Side-chain swaps in a minibinder against ZapA

The binder covers a helical surface of the cell division protein ZapA from Nitrososphaerota, where aromatic and aliphatic side chains lie among serines and acidic residues. The starting design is a helical minibinder of 94 residues.

Target sequence: MIKEKIKVNNRSYDISLNEQTQMYAMKLRRLYQQSYSDMDSFDEVSSEISSTISNLLKHAASPEVREDDMDGVIQQILKMYEKSVKK

Starting binder: MEEVLRRVLRYMYAIAFAGFLRKFFEEKPEEAREAGISREDAEYLIRELDKLEGADEVTVEDLLKVFSGISEESKRALERILEKMARKFEEAAQ

The predicted pose of the binder on its target:
Amino acid sequence: MIKEKIKVNNRSYDISLNEQTQMYAMKLRRLYQQSYSDMDSFDEVSSEISSTISNLLKHAASPEVREDDMDGVIQQILKMYEKSVKK
Amino acid sequence: MEEVLRRVLRYMYAIAFAGFLRKFFEEKPEEAREAGISREDAEYLIRELDKLEGADEVTVEDLLKVFSGISEESKRALERILEKMARKFEEAAQ
Repeated sequence: MIKEKIKVNNRSYDISLNEQTQMYAMKLRRLYQQSYSDMDSFDEVSSEISSTISNLLKHAASPEVREDDMDGVIQQILKMYEKSVKK
Repeated sequence: MEEVLRRVLRYMYAIAFAGFLRKFFEEKPEEAREAGISREDAEYLIRELDKLEGADEVTVEDLLKVFSGISEESKRALERILEKMARKFEEAAQ
């Protein structure tokens, strides 16, 4: 379990990465890489990206992430995930 | 520009978006020109987006500053591209 408190746009979020939420983070990173590799699949990939983000933020972040903060929170979560994988 | 960019960034955080857009200009330059983005502006965007991909953190403001460096015609074309992306994400989010 990885836990950090982050601040985005002067709002604080508690981030918890357990096994489930790390799987969502890994999937999201793969989906972004897939979108780079095959731009023609964007329609299909965009649906999975939206769903994966919803699940990731719902389970990993507290309180509920405001729409204006989603970019910053996702960025921090992916940094936390990448650091944990690279150990 | 800022409003549509923020809509896209809800689904594709800034570093990932920079990478996606750079690859678009590198791999589909004819589509970029047809959309109204000059060759010069596309080359500029490729260079600047590559720098953002390597950064530790990228903000909306960083992207807006990059976009301020292209012509108004290219900005309008870019806005149309971003609007399409935003709508695709928003439709999928239902």

Every structure and binding effect described here is a computed prediction, and none has been measured. Each variant makes one or more swaps in the parent, the best binder so far, and is compared with it. Swaps carry forward only when their variant becomes the parent.

1. The swap p.Met12Arg replaces a loop methionine that rests against target Tyr32. The short version: likely worse binding. The variant has no reliably predicted placement on ZapA, so its contacts cannot be read. A charge may be unwelcome where a neutral side chain lay.

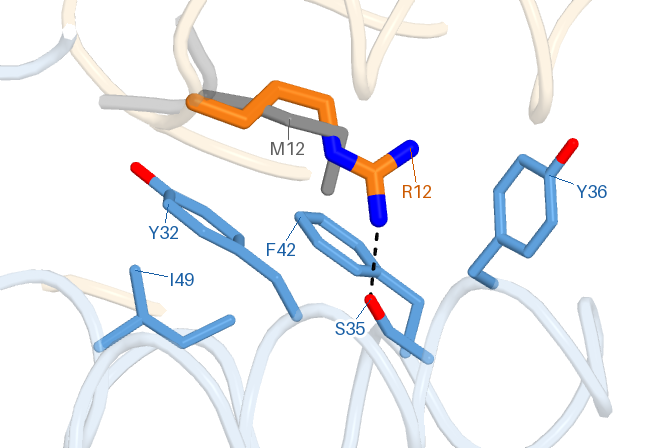
Binder p.Met12Arg, with the old side chain gray, the new one orange, and target Tyr32, Ser35, Tyr36, Phe42 and Ile49 blue. Only one of the repeated predictions is pictured each time, with dashes for its possible hydrogen bonds; the text goes by what most predictions agree on, which may be fewer bonds.

2. In helix 1, p.Arg10Lys changes an arginine that touches target Met70 and forms a salt bridge with target Glu67. Once it is introduced, the predicted interaction stays about the same, and the parent is kept. Lysine preserves the bridge but loses Met70, suggesting that the charge pair matters more than that contact.

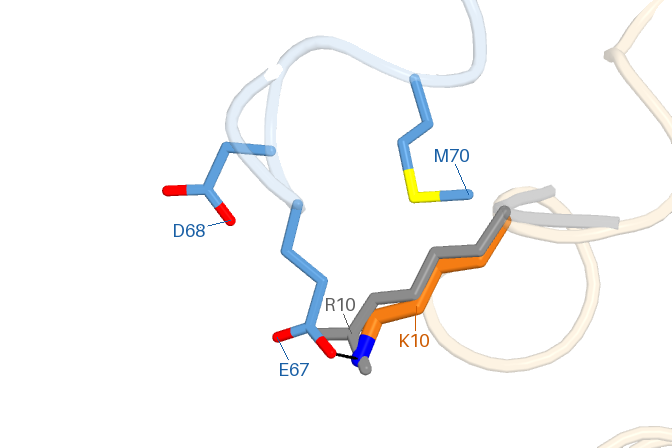
Binder p.Arg10Lys beside target Glu67, Asp68 and Met70.

3. The pair p.Phe20Arg + p.Lys88Gly alters helices 2 and 6. Binder Phe20 lies against target Ser35, Tyr36, Met39 and Phe42, while binder Lys88 touches target Phe42 and pairs with Asp43. Assuming the binder acquires both, the complex is expected to be less stable. No dependable binding arrangement emerges. Either swap could uncover target Phe42, and glycine may also loosen its helix.

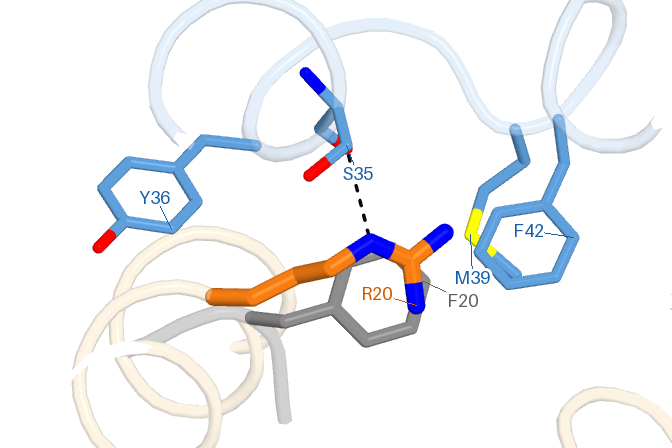
Binder p.Phe20Arg with target Ser35, Tyr36, Met39 and Phe42.

4. At the entrance to helix 2 comes p.Tyr13Pro + p.Ala14Ser. The loop tyrosine contacts target Tyr32, Ile74, Gln75 and Leu78, and the alanine's backbone hydrogen-bonds to target Asp71. In short, binding is predicted to improve, and this variant becomes the parent. Proline gives up target Leu78 and touches Asp71, serine adds a side-chain hydrogen bond to that aspartate, and binder Ile15 now reaches target Gln75. A more compact loop or the new hydroxyl could be responsible.

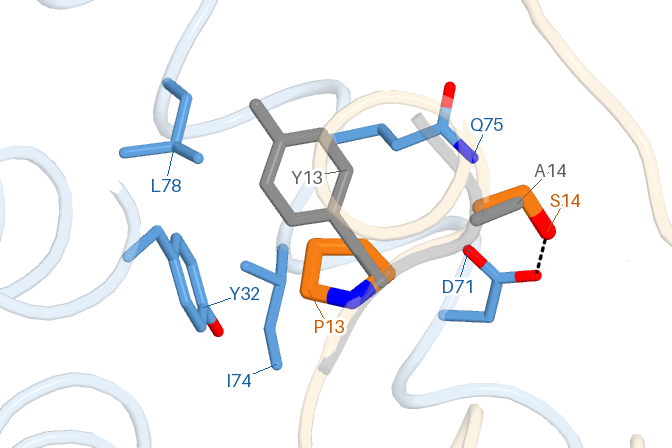
Binder p.Tyr13Pro + p.Ala14Ser with target Tyr32, Asp71, Ile74, Gln75 and Leu78.

5. In helix 2, p.Ala16Tyr enlarges a residue that touches target Tyr32. With the swap in place, the modelled interaction strengthens, giving a new parent. The ring spans target Tyr32 and Leu78, and its hydroxyl bonds to target Glu82. It plausibly covers nonpolar surface that alanine cannot reach.

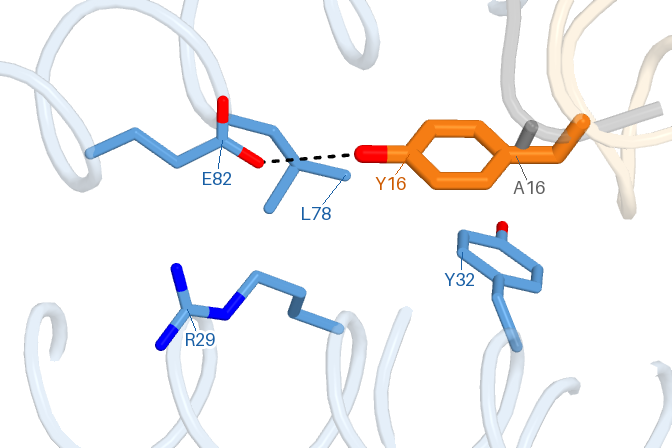
Binder p.Ala16Tyr with target Arg29, Tyr32, Leu78 and Glu82.

6. The swap p.Met12Arg returns in this newer parent, where the methionine still leans on target Tyr32. If the binder acquires it, the complex is predicted to be less stable. Arginine keeps that contact and hydrogen-bonds to target Ser35, while binder Lys28 loses its salt bridge to target Asp40. The added bond may not repay the cost of drawing a charge out of water.

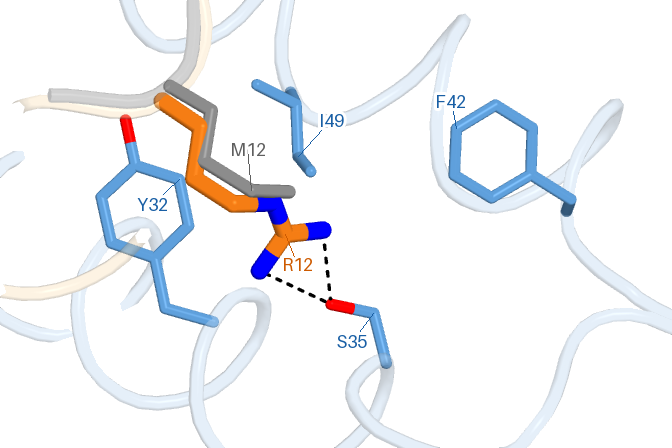
Binder p.Met12Arg with target Tyr32, Ser35, Phe42 and Ile49.

7. In p.Leu9Arg + p.Phe24Leu, the old helix 1 leucine touches target Asp71 and the old helix 2 phenylalanine covers target Met39. The short version: much worse predicted binding. Arginine meets the aspartate without forming a salt bridge, the new leucine only grazes the methionine, and binder Val58 loses its backbone bond to target Gln75. Lost packing or a poorly placed charge could each contribute.

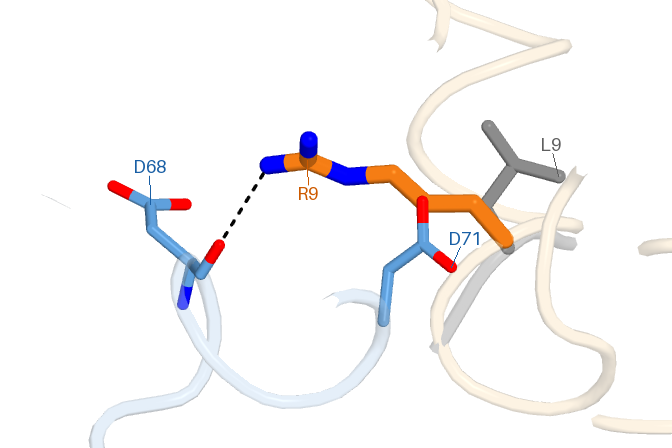
Binder p.Leu9Arg beside target Asp68 and Asp71.

8. Early in helix 2, p.Ile15Ala trims a side chain lying against target Gln75. Once it is introduced, the computed interaction weakens. Alanine scarcely reaches the glutamine and no other contact changes, so a methyl group is probably too short here.

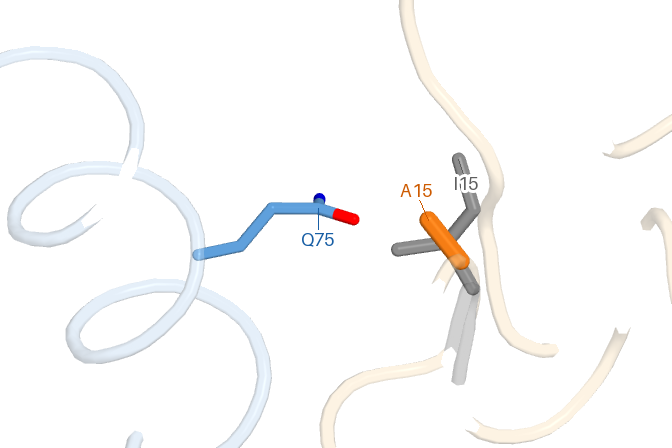
Binder p.Ile15Ala beside target Gln75.

9. The variant p.Arg10Lys + p.Phe24Met + p.Phe89Leu alters three helices. Binder Arg10 contacts target Glu67 and Met70, binder Phe24 covers target Met39, and binder Phe89, in helix 6, sits on target Phe42, Ser46 and Ile49. With all three swaps, the complex is expected to lose stability. Lysine drops target Met70, methionine shifts to target Ser37, and leucine misses target Ile49. Salt bridges to target Asp40 and Asp43 also disappear. Since p.Arg10Lys alone changes little in variant 2, the lost rings are the likelier cause.

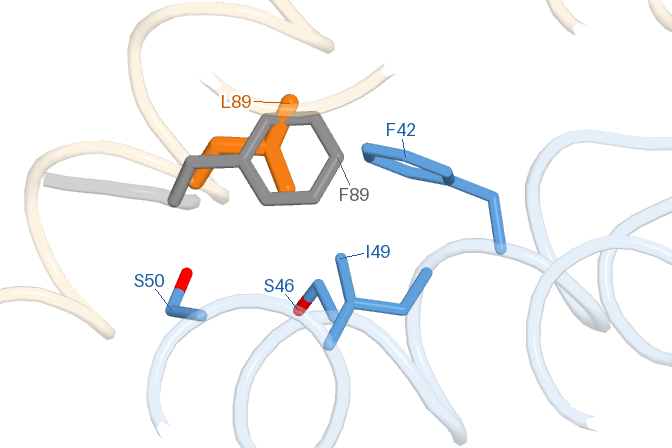
Binder p.Phe89Leu with target Phe42, Ser46, Ile49 and Ser50.

10. The swap p.Pro13Tyr restores the original loop residue where proline touches target Tyr32, Ile74 and Gln75. In brief, predicted binding is far worse. Tyrosine reaches target Leu78, but binder Tyr16 loses that contact, binder Ser14 loses its side-chain bond to target Asp71, and binder Ile15 leaves target Gln75. The two binder tyrosines appear to compete for space, unsettling their neighbors.

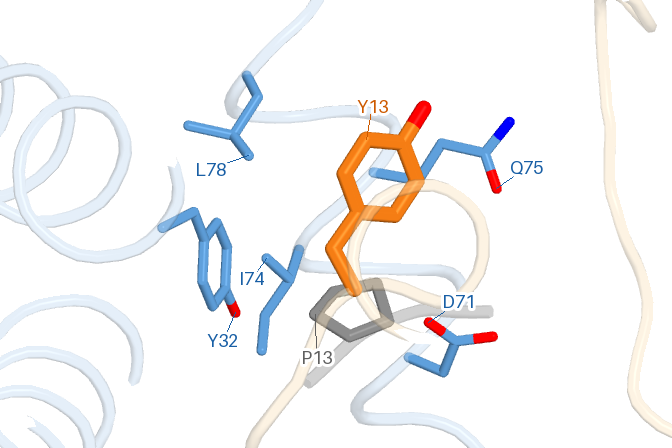
Binder p.Pro13Tyr with target Tyr32, Asp71, Ile74, Gln75 and Leu78.

11. The pair p.Ala32Val + p.Ile70Val changes binder residues in helix 3 and a loop, neither in lasting contact with ZapA. Once both are introduced, the predicted interaction strengthens, and they carry forward. The valines also lack lasting contacts, though binder Glu53 gains a hydrogen bond to target Tyr36. Direct contacts do not explain the gain, which may reflect repacking within the binder.

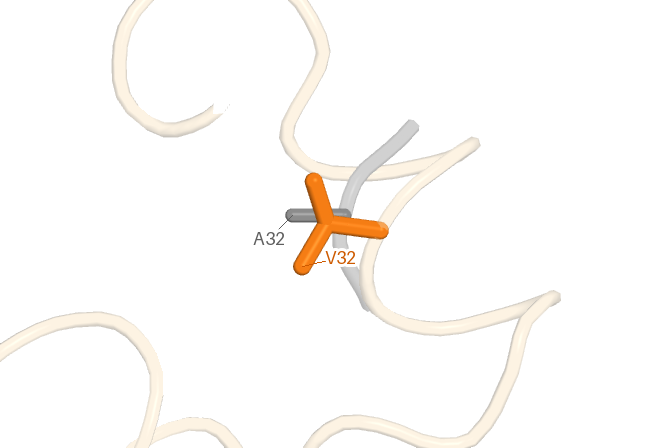
Binder p.Ala32Val, with no target residue near enough to draw.

12. In helix 1, p.Leu9Thr replaces the leucine lying against target Asp71. Assuming the binder takes it up, the modelled complex is more stable, and this is the new parent. Threonine only brushes the aspartate, and the hydrogen bonds from binder Tyr16 to target Glu82 and binder Glu53 to target Tyr36 disappear. The contacts leave the gain unexplained, although a small polar group may suit this acidic neighborhood.

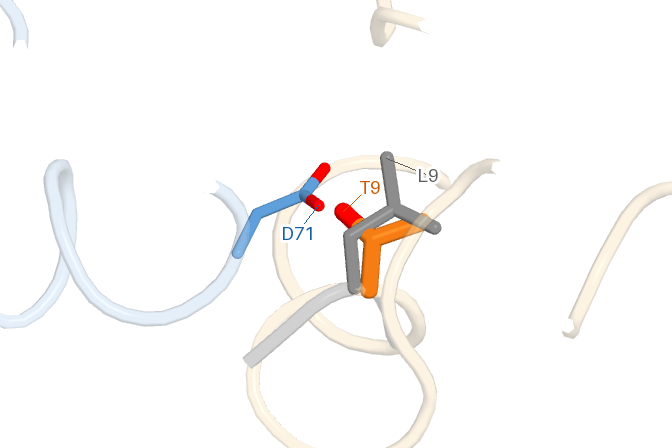
Binder p.Leu9Thr beside target Asp71.

13. The swap p.Phe24Trp enlarges the helix 2 ring resting on target Met39. The short version: likely no change in binding, so the parent stays. Tryptophan keeps target Met39 and adds Ser37, while other contacts come and go, with binder Phe20 trading target Phe42 for Tyr36. Either ring seems adequate to cover the methionine.

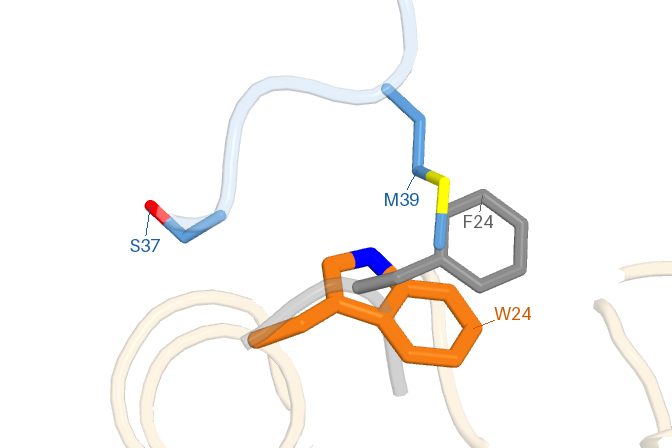
Binder p.Phe24Trp beside target Ser37 and Met39.

14. At the start of helix 2, p.Ser14Asn replaces a serine that bonds to target Asp71 through both backbone and hydroxyl. After this swap, the predicted interaction weakens sharply. Asparagine holds no persistent contact, and binder Ile15 and Val58 both let go of target Gln75. An amide can donate hydrogen bonds too, but it probably cannot fit the close geometry that serine allows.

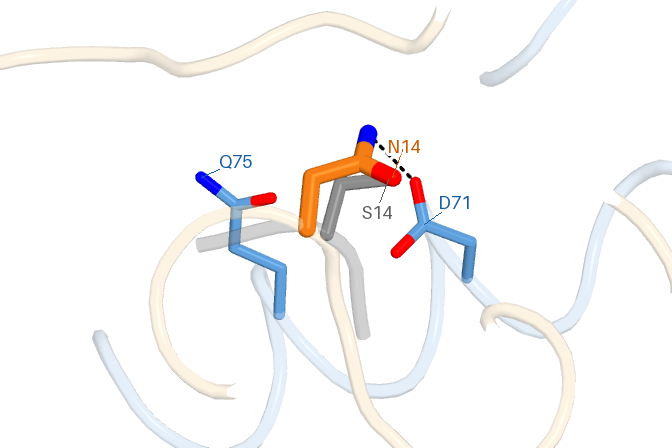
Binder p.Ser14Asn beside target Asp71 and Gln75.

15. Further along helix 2, p.Phe20Trp changes the ring nestled against target Ser35, Met39 and Phe42. If the binder acquires it, the complex is expected to be more stable, and the variant becomes the parent. Tryptophan retains those contacts and hydrogen-bonds to the backbone of target Ser35, while binder Glu27 reaches target Met39. The indole likely suits a nonpolar patch with a carbonyl at its edge.

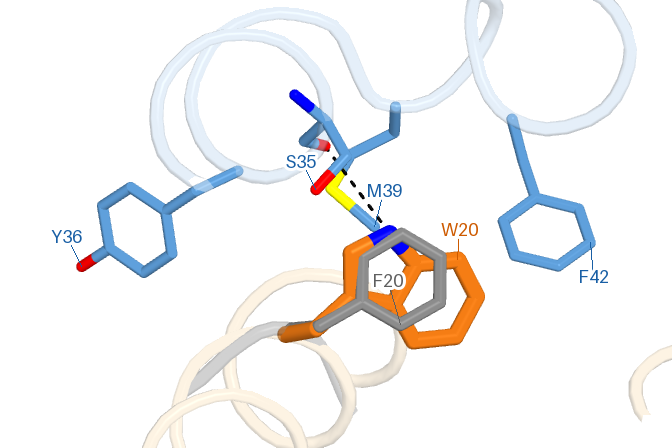
Binder p.Phe20Trp with target Ser35, Tyr36, Met39 and Phe42.

16. Next is p.Pro13Ala + p.Ile15Thr + p.Asp56Glu. In this parent, the proline touches target Tyr32, Asp71, Ile74 and Gln75, the isoleucine meets target Gln75, and the loop aspartate's backbone bonds to target Lys79. In short, predicted binding is better, and all three carry forward. Alanine makes a backbone bond to target Tyr32 while keeping Ile74 and Gln75, threonine hydrogen-bonds to Gln75, and glutamate hardly meets Lys79. The new bonds may help, but no single swap can be credited.

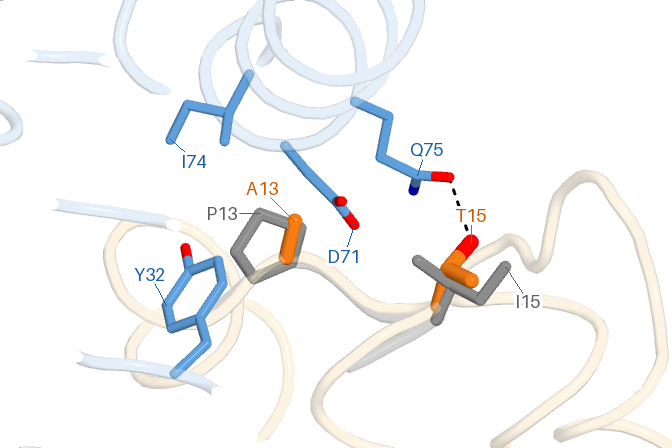
Binder p.Pro13Ala + p.Ile15Thr with target Tyr32, Asp71, Ile74 and Gln75.

17. The pair p.Arg10Gln + p.Tyr16Ala replaces the arginine bridging to target Glu67 and the tyrosine spanning target Tyr32 and Leu78. Once both are in, the computed interaction weakens greatly. Glutamine touches target Glu67 and Met70 but cannot form the salt bridge, and alanine falls short of Leu78. Binder Ala13 and Thr15 also lose their hold on target Gln75. The missing charge and ring may both matter.

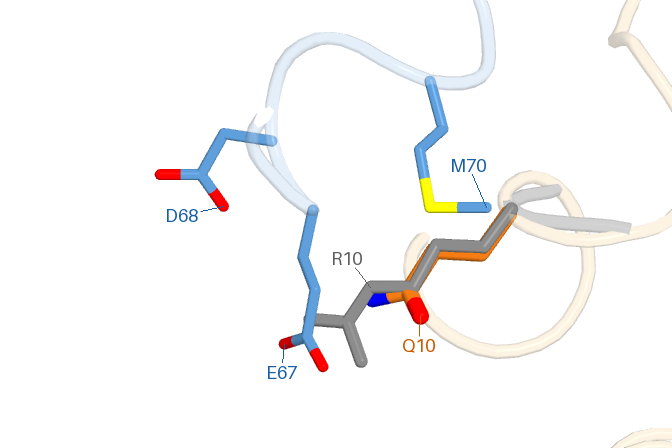
Binder p.Arg10Gln with target Glu67, Asp68 and Met70.

18. In helix 6, p.Met85Ala shortens a side chain lying on target Phe42. Assuming the binder acquires it, the predicted complex is far less stable. Alanine still touches the ring, but binder Arg22 and Lys23 lose hydrogen bonds to target Tyr36 as helix 2 contacts rearrange. Methionine's bulk probably helps seat the neighboring parts of the binder.

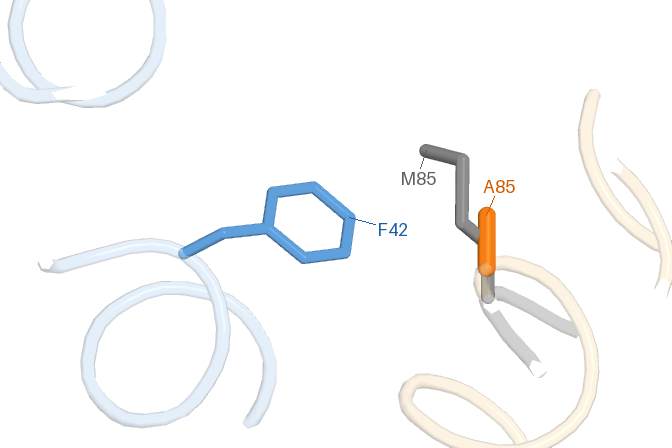
Binder p.Met85Ala beside target Phe42.

19. In p.Tyr11His + p.Arg22Pro, the old helix 1 tyrosine rests on target Ser50 and Ile53, and the old helix 2 arginine bonds to target Tyr36. The short version: binding is expected to be much worse. Histidine keeps a backbone bond to target Tyr32 and bonds to Ser50 but loses Ile53, while proline makes no lasting contact. Proline within a helix may distort it, though that effect cannot be separated from the smaller ring's.

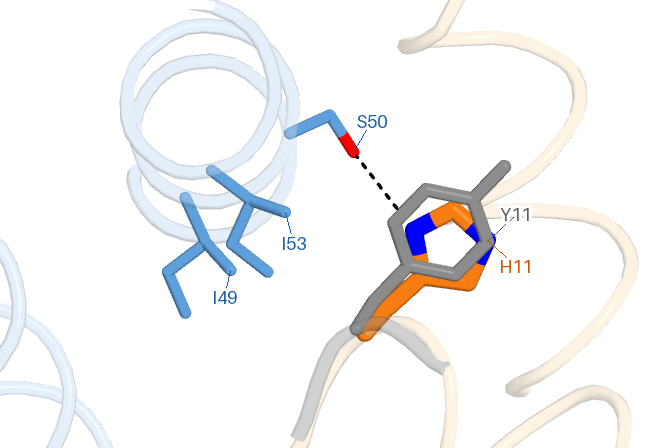
Binder p.Tyr11His with target Ile49, Ser50 and Ile53.

The best design is variant 16, which has a confidently modelled interface and is predicted to bind far better than the start. Relative to the start, it carries p.Leu9Thr + p.Tyr13Ala + p.Ala14Ser + p.Ile15Thr + p.Ala16Tyr + p.Phe20Trp + p.Ala32Val + p.Asp56Glu + p.Ile70Val.

Final binder: MEEVLRRVTRYMASTYFAGWLRKFFEEKPEEVREAGISREDAEYLIRELDKLEGAEEVTVEDLLKVFSGVSEESKRALERILEKMARKFEEAAQ

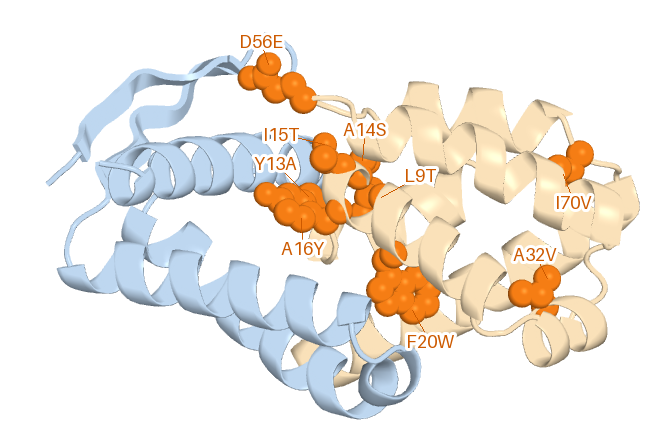
The final complex, with ZapA pale blue, the binder pale orange, and side chains that differ from the start as orange spheres.

The predictions favor a binder that covers ZapA's nonpolar patches with large, uncharged side chains. Around target Met39 and Phe42, that means tryptophan at binder position 20, methionine at 85 and probably aromatic rings at 24 and 89. Around target Tyr32 and Leu78, it means methionine at binder position 12 and tyrosine at 16, with a compact residue at 13 leaving room.

Near target Asp71 and Gln75, the predictions favor smaller groups: threonine at binder position 9, serine at 14, and threonine or isoleucine rather than alanine at 15. A positive charge at binder position 10, facing target Glu67, seems worth keeping, as do binder Tyr11 and Arg22, although their losses are seen only in combined swaps. The predictions disfavor arginine at binder position 12, tyrosines at both 13 and 16, asparagine at 14 and alanine at 85. Less certainly, they also argue against arginine at 9 or 20, and proline or glycine within the binder's interface helices.